# Side-chain changes in a minibinder for a Bifidobacterium DUF3850 protein

The site on this Bifidobacterium DUF3850 domain-containing protein posed a mixed chemical problem: an exposed strand offered backbone hydrogen bonds, but it lay between acidic loops and a partly nonpolar surface. A 68-residue minibinder had to accommodate all three. All structures and outcomes below are model predictions, and none was checked by experiment.

Target sequence: MKFMKIVKAKIRPEIFELIESGRKRFEVRSDDFEDASIIHYVSSETGETLGYYEIDEHQAEIHGGNADLLATVASVSPDTILECGLIDAPWRAYVAEIGYRIDDIGEWMEGAGE

Starting binder: RRRRRRRRRRIRIIIPAEMLEALLRALKKGESRFESFVESFADHEDAEEIKRAISFLKRLLEHYRKNQ

Predicted complex (target, then binder):
């Protein structure tokens, strides 16, 4: 039984700034988010934690996308999409909406244990 | 009370990329048609879950349009 799942994601700090400013509102990945409730962002440059964000319970799968389309959704460069292999077979991309920042992950986890 | 977290179902929308672009064009031309479509589910057994999924889709489409 799962109470909660946190997925870790490496992100370039300049892209994380887009999350903080509200410009990056969706996360895109090649693997299903499943029942994850939180993304734990770490800096791709230092490995340090940048923050924890909730993700919405509703998700999308985009099939047959291209680098420009997926880059627009994820607020990243098309080259980043290509490097992640998001348009290779089976060429489906999983999309989740980024929610609120969690300032105290310990406190949040205590509430989620309900 | 708002203690119903265990009842929230995950809703997944499967979208061919070409359909996403077509929906964007349609949304630009007729937002009232989109809302009429949502309203057509008002009597559906799962109406609230359907409305939330459609709301998510609309936010995704608006984000895409804004960032093209």
């Amino acid at each position: 039984m799962k109470f909660m799942k946190i997925v870790k994601a490496k992100i370039r700090p300049e892209i994380f700034e887009l999350i903080e400013s509200g410009r990056k509102r969706f996360e895109v990945r090649s693997d299903d988010f499943e029942d994850a409730s939180i993304i734990h962002y770490v800096s791709s440059e230092t490995g340090e934690t940048l923050g924890y964000y909730e993700i919405d319970e509703h998700q999308a799968e985009i099939h047959g996308g291209n680098a420009d389309l997926l880059a627009t959704v994820a607020s990243v460069s098309p080259d980043t999409i290509l490097e992640c292999g998001l348009i290779d077979a089976p060429w489906r991309a999983y999309v989740a909406e980024i929610g609120y920042r969690i300032d105290d992950i310990g406190e949040w986890m205590e509430g989620a244990g309900e | 009370r708002r203690r119903r977290r265990r009842r929230r179902r995950r809703i997944r929308i499967i979208i061919p990329a070409e359909m996403l672009e077509a929906l964007l064009r349609a949304l630009k031309k007729g937002e009232s048609r989109f809302e009429s479509f949502v309203e057509s589910f008002a009597d559906h057994e799962d109406a609230e879950e359907i409305k939330r999924a459609i709301s998510f889709l609309k936010r995704l489409l608006e984000h895409y349009r804004k960032n093209q």

Initially, binder residues I11 to A17 ran along target residues H58 to H63. The binder's third helix covered target F26, T72 and V73, and its arginine-rich tail reached target E34, D35 and E57. Each step mutated the baseline, meaning the best design up to that point.

## 1. I15V

I15V left predicted binding essentially unaffected. Valine, also suited to strands, kept the backbone hydrogen bonds to target E61 and H63. Binder E21 and Y64 lost packing on target L69 and V73, respectively, at no evident cost. The baseline was unchanged.

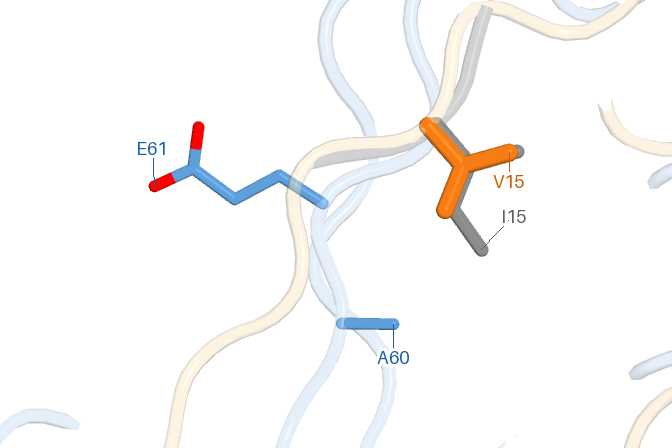
I15V beside target A60 and E61, with the old side chain gray, the new one orange and target residues blue. These views use one predicted model apiece and draw its polar contacts as dashes; only those that persist from model to model count as bonds in the text.

## 2. R9G

For the R9G variant, predicted affinity stayed level with the baseline. This tail arginine had only grazed target E57, whereas glycine made a backbone hydrogen bond to target H58. Binder I15 also gained packing on target I62, but the mutation was not kept.

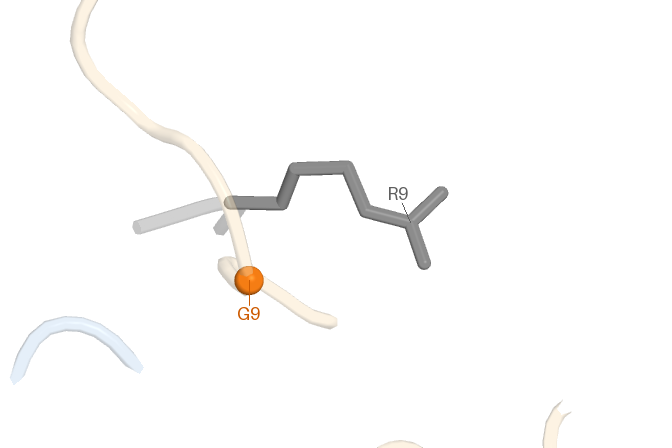
R9G, with no target residue near enough to draw.

## 3. F56H+L60I

Once F56H+L60I was made, the binder was predicted to grip more loosely than the baseline, and the pair was discarded. In the third helix, F56 had lain against target F26, H58, Q59, A60 and E97, and L60 against target F26. The variant could not be placed reliably. A more polar ring and a β-branched residue may have fitted this surface poorly, but their effects could not be separated.

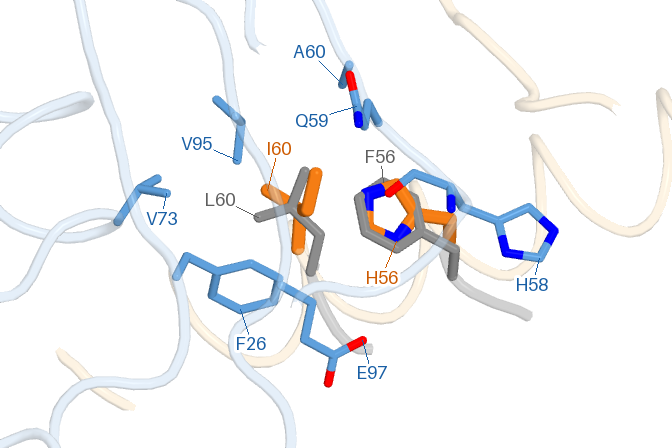
F56H+L60I with target F26, H58, Q59, A60, V73 and E97 among the residues shown.

## 4. E49M

Under E49M, the modelled interaction was about as favourable as before. Neither glutamate nor methionine at this third-helix position touched the target consistently, which probably explained the tolerance. Glutamate was retained.

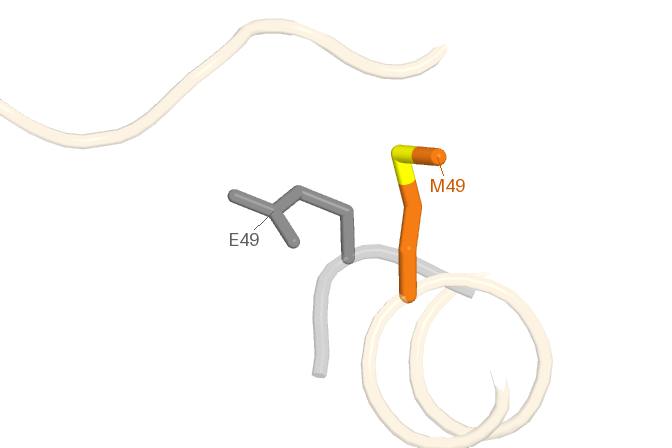
E49M, with no target residue in drawing range.

## 5. Q68S

Benchmarked against the baseline, Q68S ranked about equally for predicted binding and was not adopted. Both polar side chains at the binder's C-terminus merely brushed target T72. Binder I11 and E21 lost packing on target H58 and L69, respectively, without apparent penalty.

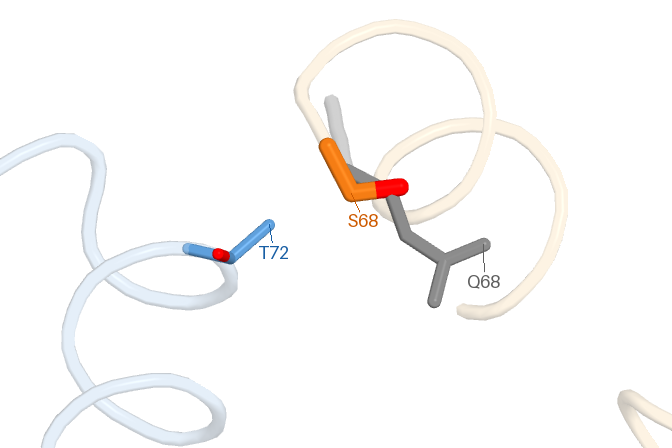
Q68S near target T72.

## 6. P16T

The predicted affinity of P16T came out ahead, and this variant became the baseline. At the end of the binder strand, both residues only skimmed target H63. Elsewhere, binder R10 gained a hydrogen bond to the target E57 backbone, and binder I15 packed on target I62. Binder I11 lost its contacts with target H58 and Q59, and binder Y64 its packing on target V73.

These mixed changes did not clearly explain the gain. Proline restricts the backbone and lacks an amide hydrogen, so its removal may have let the strand settle more favourably.

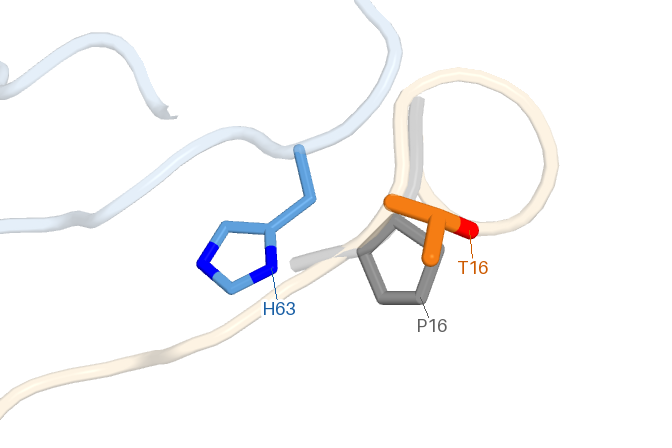
P16T next to target H63.

## 7. R12I+I50T

R12I+I50T enhanced predicted binding, and both mutations were carried forward. On the binder strand, R12 had formed salt bridges with target D32 and E61 and a hydrogen bond to target Q59; isoleucine only grazed Q59. Binder R10, however, took up a salt bridge with target D32 and packed on target E34, while losing its bond to the E57 backbone. Position 50, in the third helix, had no persistent target contact in either form.

Isoleucine may have stabilised the strand while R10 supplied the charge pairing, but neither mutation was tested alone.

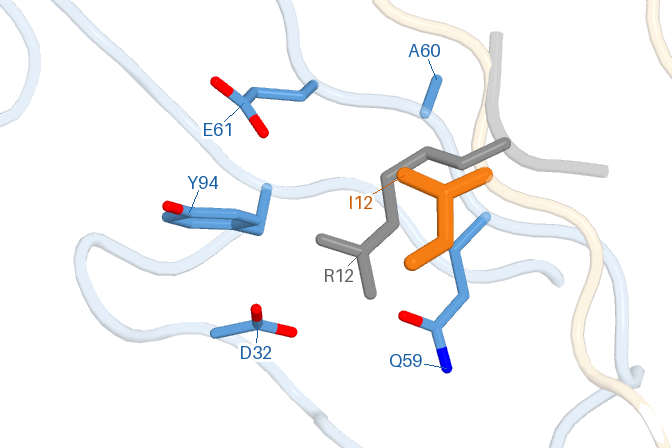
R12I among target D32, Q59, A60, E61 and Y94.

## 8. I13M+F56M

For I13M+F56M, predicted affinity fell far below the baseline, and neither mutation was kept. M13 preserved the strand's backbone hydrogen bonds to target Q59 and E61. Binder F56 had packed against target H58, Q59, A60 and E97, whereas M56 scarcely reached H58 and A60. This suggested that a flexible chain could not replace the broad ring, although I13M may also have contributed.

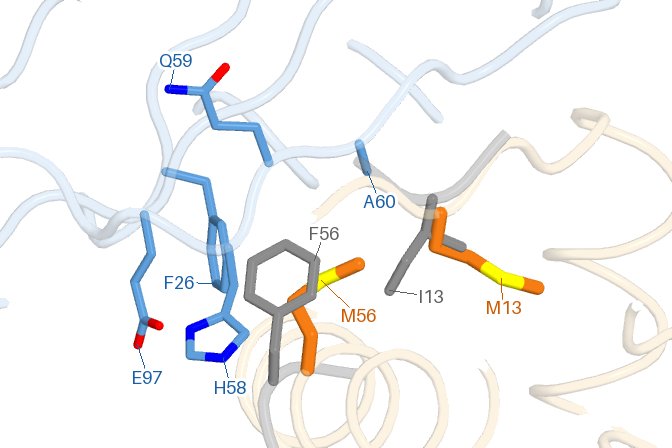
I13M+F56M with target F26, H58, Q59, A60 and E97.

## 9. A22E

With A22E in place, the binder was expected to grip about as tightly as the baseline. This first-helix position made no lasting target contact, with or without the negative charge. Alanine was retained.

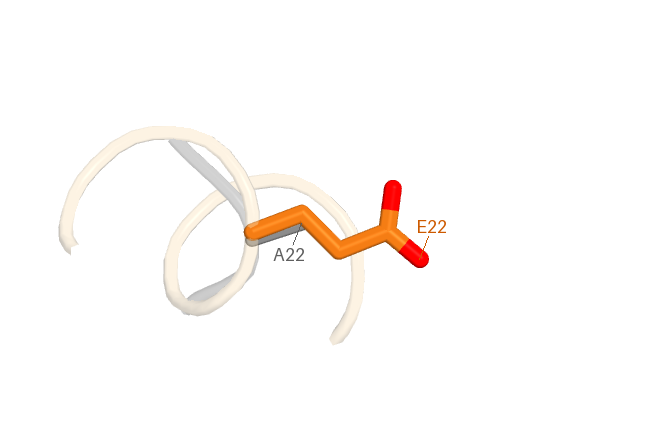
A22E, with no target residue close enough to show.

## 10. F56I+R59E

Under F56I+R59E, the modelled interaction was strongly disfavoured, and the pair was dropped. No dependable binding arrangement emerged. Isoleucine removed the ring that had covered target H58 to A60. Binder R59, on the same helix, had formed a salt bridge with target E97 despite lying near the positive target R25. Glutamate might have suited R25 but would be expected to repel E97. Either mutation, or both, could have caused the loss.

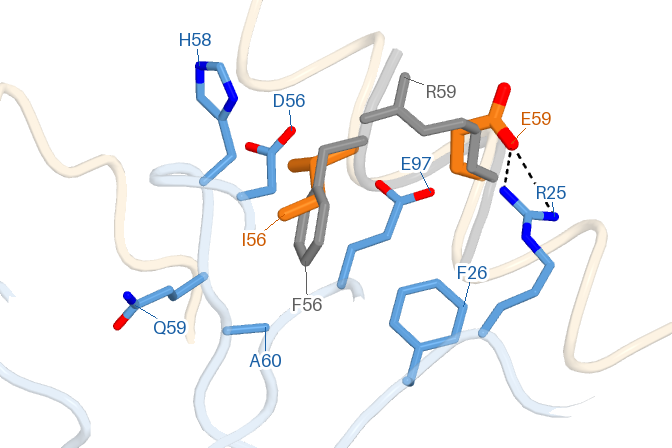
F56I+R59E with target R25, F26, H58, Q59, A60 and E97 among the residues shown.

## 11. T16S

Compared with the baseline, T16S ranked about equally for predicted binding, so threonine stayed. Serine likewise only skimmed target H63. Threonine's methyl group therefore seemed dispensable, consistent with the earlier gain having come from removing proline.

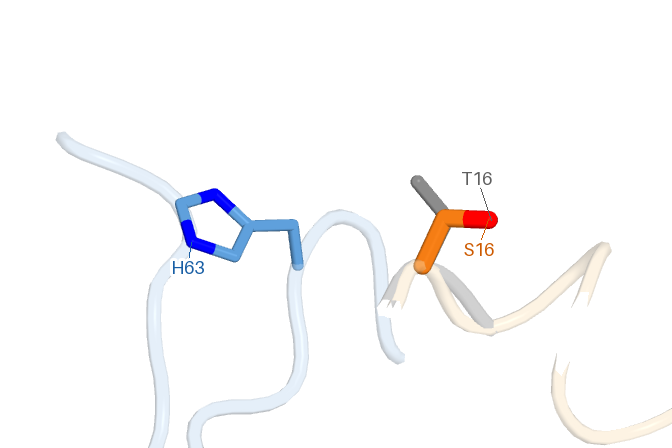
T16S next to target H63.

## 12. R6Y

The predicted affinity of R6Y came out even with the baseline, which was retained. This tail arginine had only brushed target M1, and tyrosine found no regular partner. Binder R8 lost packing on target E57 without evident cost.

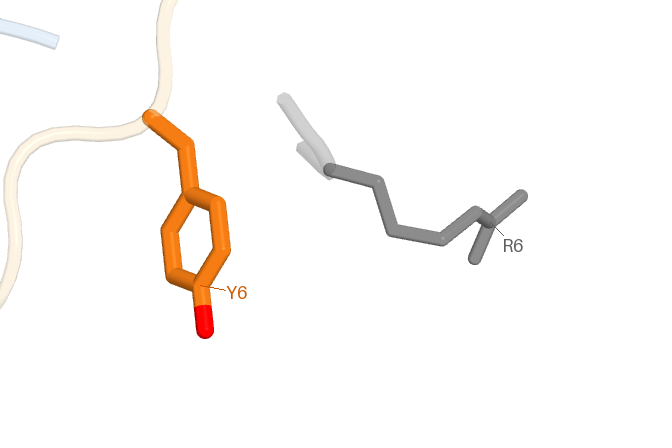
R6Y, with the old binder overlaid on the new pose and no target residue in range.

## 13. R5K

R5K left predicted binding much the same and was not kept. The mutation conserved a positive charge in a part of the tail where neither residue engaged the target consistently.

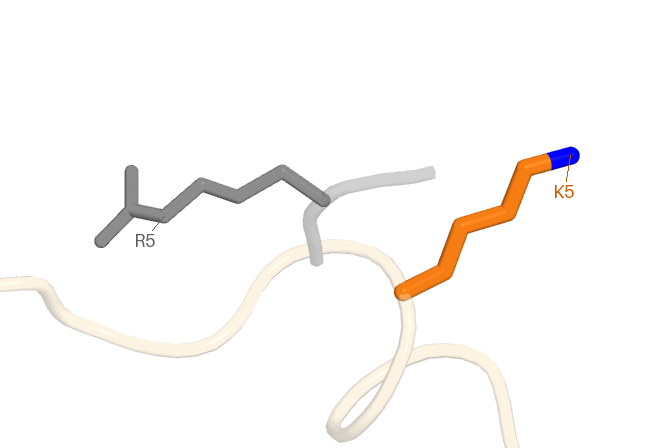
R5K, with the old binder overlaid on the new pose and no target residue near enough to draw.

## 14. S55G

For S55G, predicted affinity stayed level, and serine was retained. Although adjacent to binder F56, neither residue made sustained target contact. Glycine can weaken a helix, but no such penalty was apparent here.

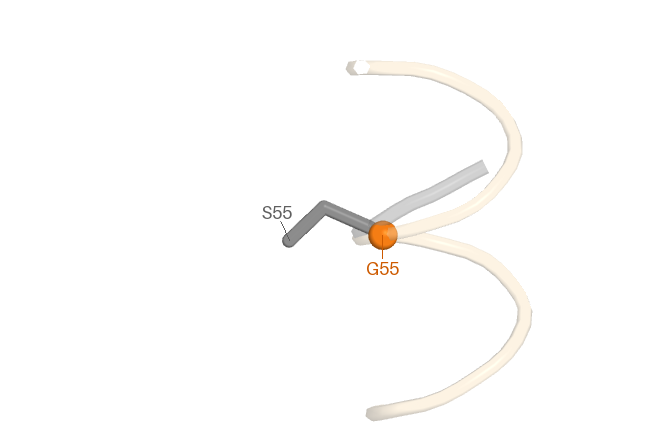
S55G, with no target residue in drawing range.

## 15. H63I

Once H63I was made, the binder was predicted to grip far more loosely, and the baseline stood. Binder H63, late in the third helix, had packed on target F26 and V73 and hydrogen-bonded to the backbone of target T72 and V73. Isoleucine packed on target R25, F26 and T72 but could form no side-chain hydrogen bonds. New packing elsewhere, including binder L20 on target I62 and binder N67 on target T72, did not compensate. The lost polar anchoring was the likely cause.

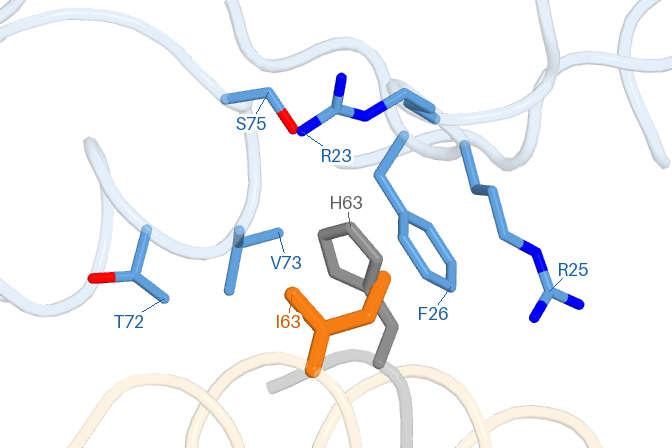
H63I among target R23, R25, F26, T72, V73 and S75.

## 16. I11F

Under I11F, the modelled interaction was favoured over the baseline, and the mutation was kept. At the start of the binder strand, both residues made backbone hydrogen bonds to target E57 and Q59 and packed on target H58. The only contact change was lost packing of binder I15 on target I62, which did not explain the gain. A flat aromatic ring may have matched target H58 better.

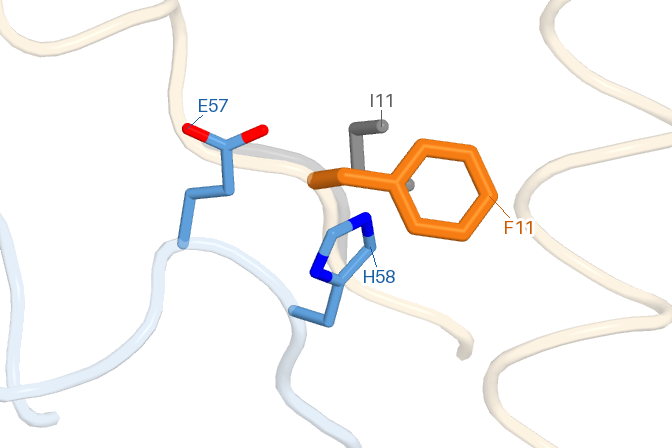
I11F beside target E57 and H58.

## The resulting design and the target's preferences

The best design carried I11F+R12I+P16T+I50T. Its predicted binding was far better than that of the starting binder, and its interface was modelled with confidence.

Final binder: RRRRRRRRRRFIIIITAEMLEALLRALKKGESRFESFVESFADHEDAEETKRAISFLKRLLEHYRKNQ

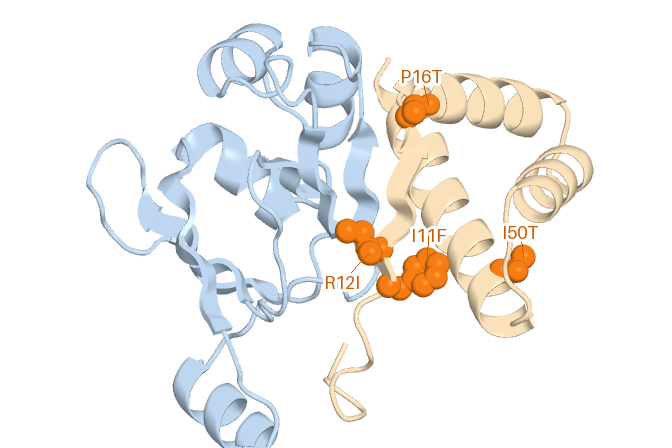
The final complex, with the target pale blue, the binder pale orange and side chains that differ from the start as orange spheres.

The predictions favoured a binder strand paired with target E57 to H63 through the backbone of binder positions 11, 13, 15 and 17. Phenylalanine was preferred at 11, isoleucine or valine served at 15, and a small hydroxyl residue was preferable to proline at 16. Isoleucine at 12 was favoured together with threonine at 50, with binder R10 pairing with target D32. Binder R8 and R52 formed salt bridges with target E57, though neither was varied.

On the third helix, the predictions favoured an aromatic F56 over target F26 and H58 to A60, a positive R59 beside target E97, and a nonpolar L60 against target F26 and V73. They also favoured binder H63, able both to pack and to hydrogen-bond to the backbone of target T72 and V73, with binder Y64 covering target L69 and T72.

Binder positions 5, 6, 9, 22, 49, 55 and 68 tolerated the mutations tried. The changes to avoid, on these predictions, were a purely nonpolar replacement for binder H63 and probably any loss of F56: every variant lacking it fared worse, although each also carried a second mutation.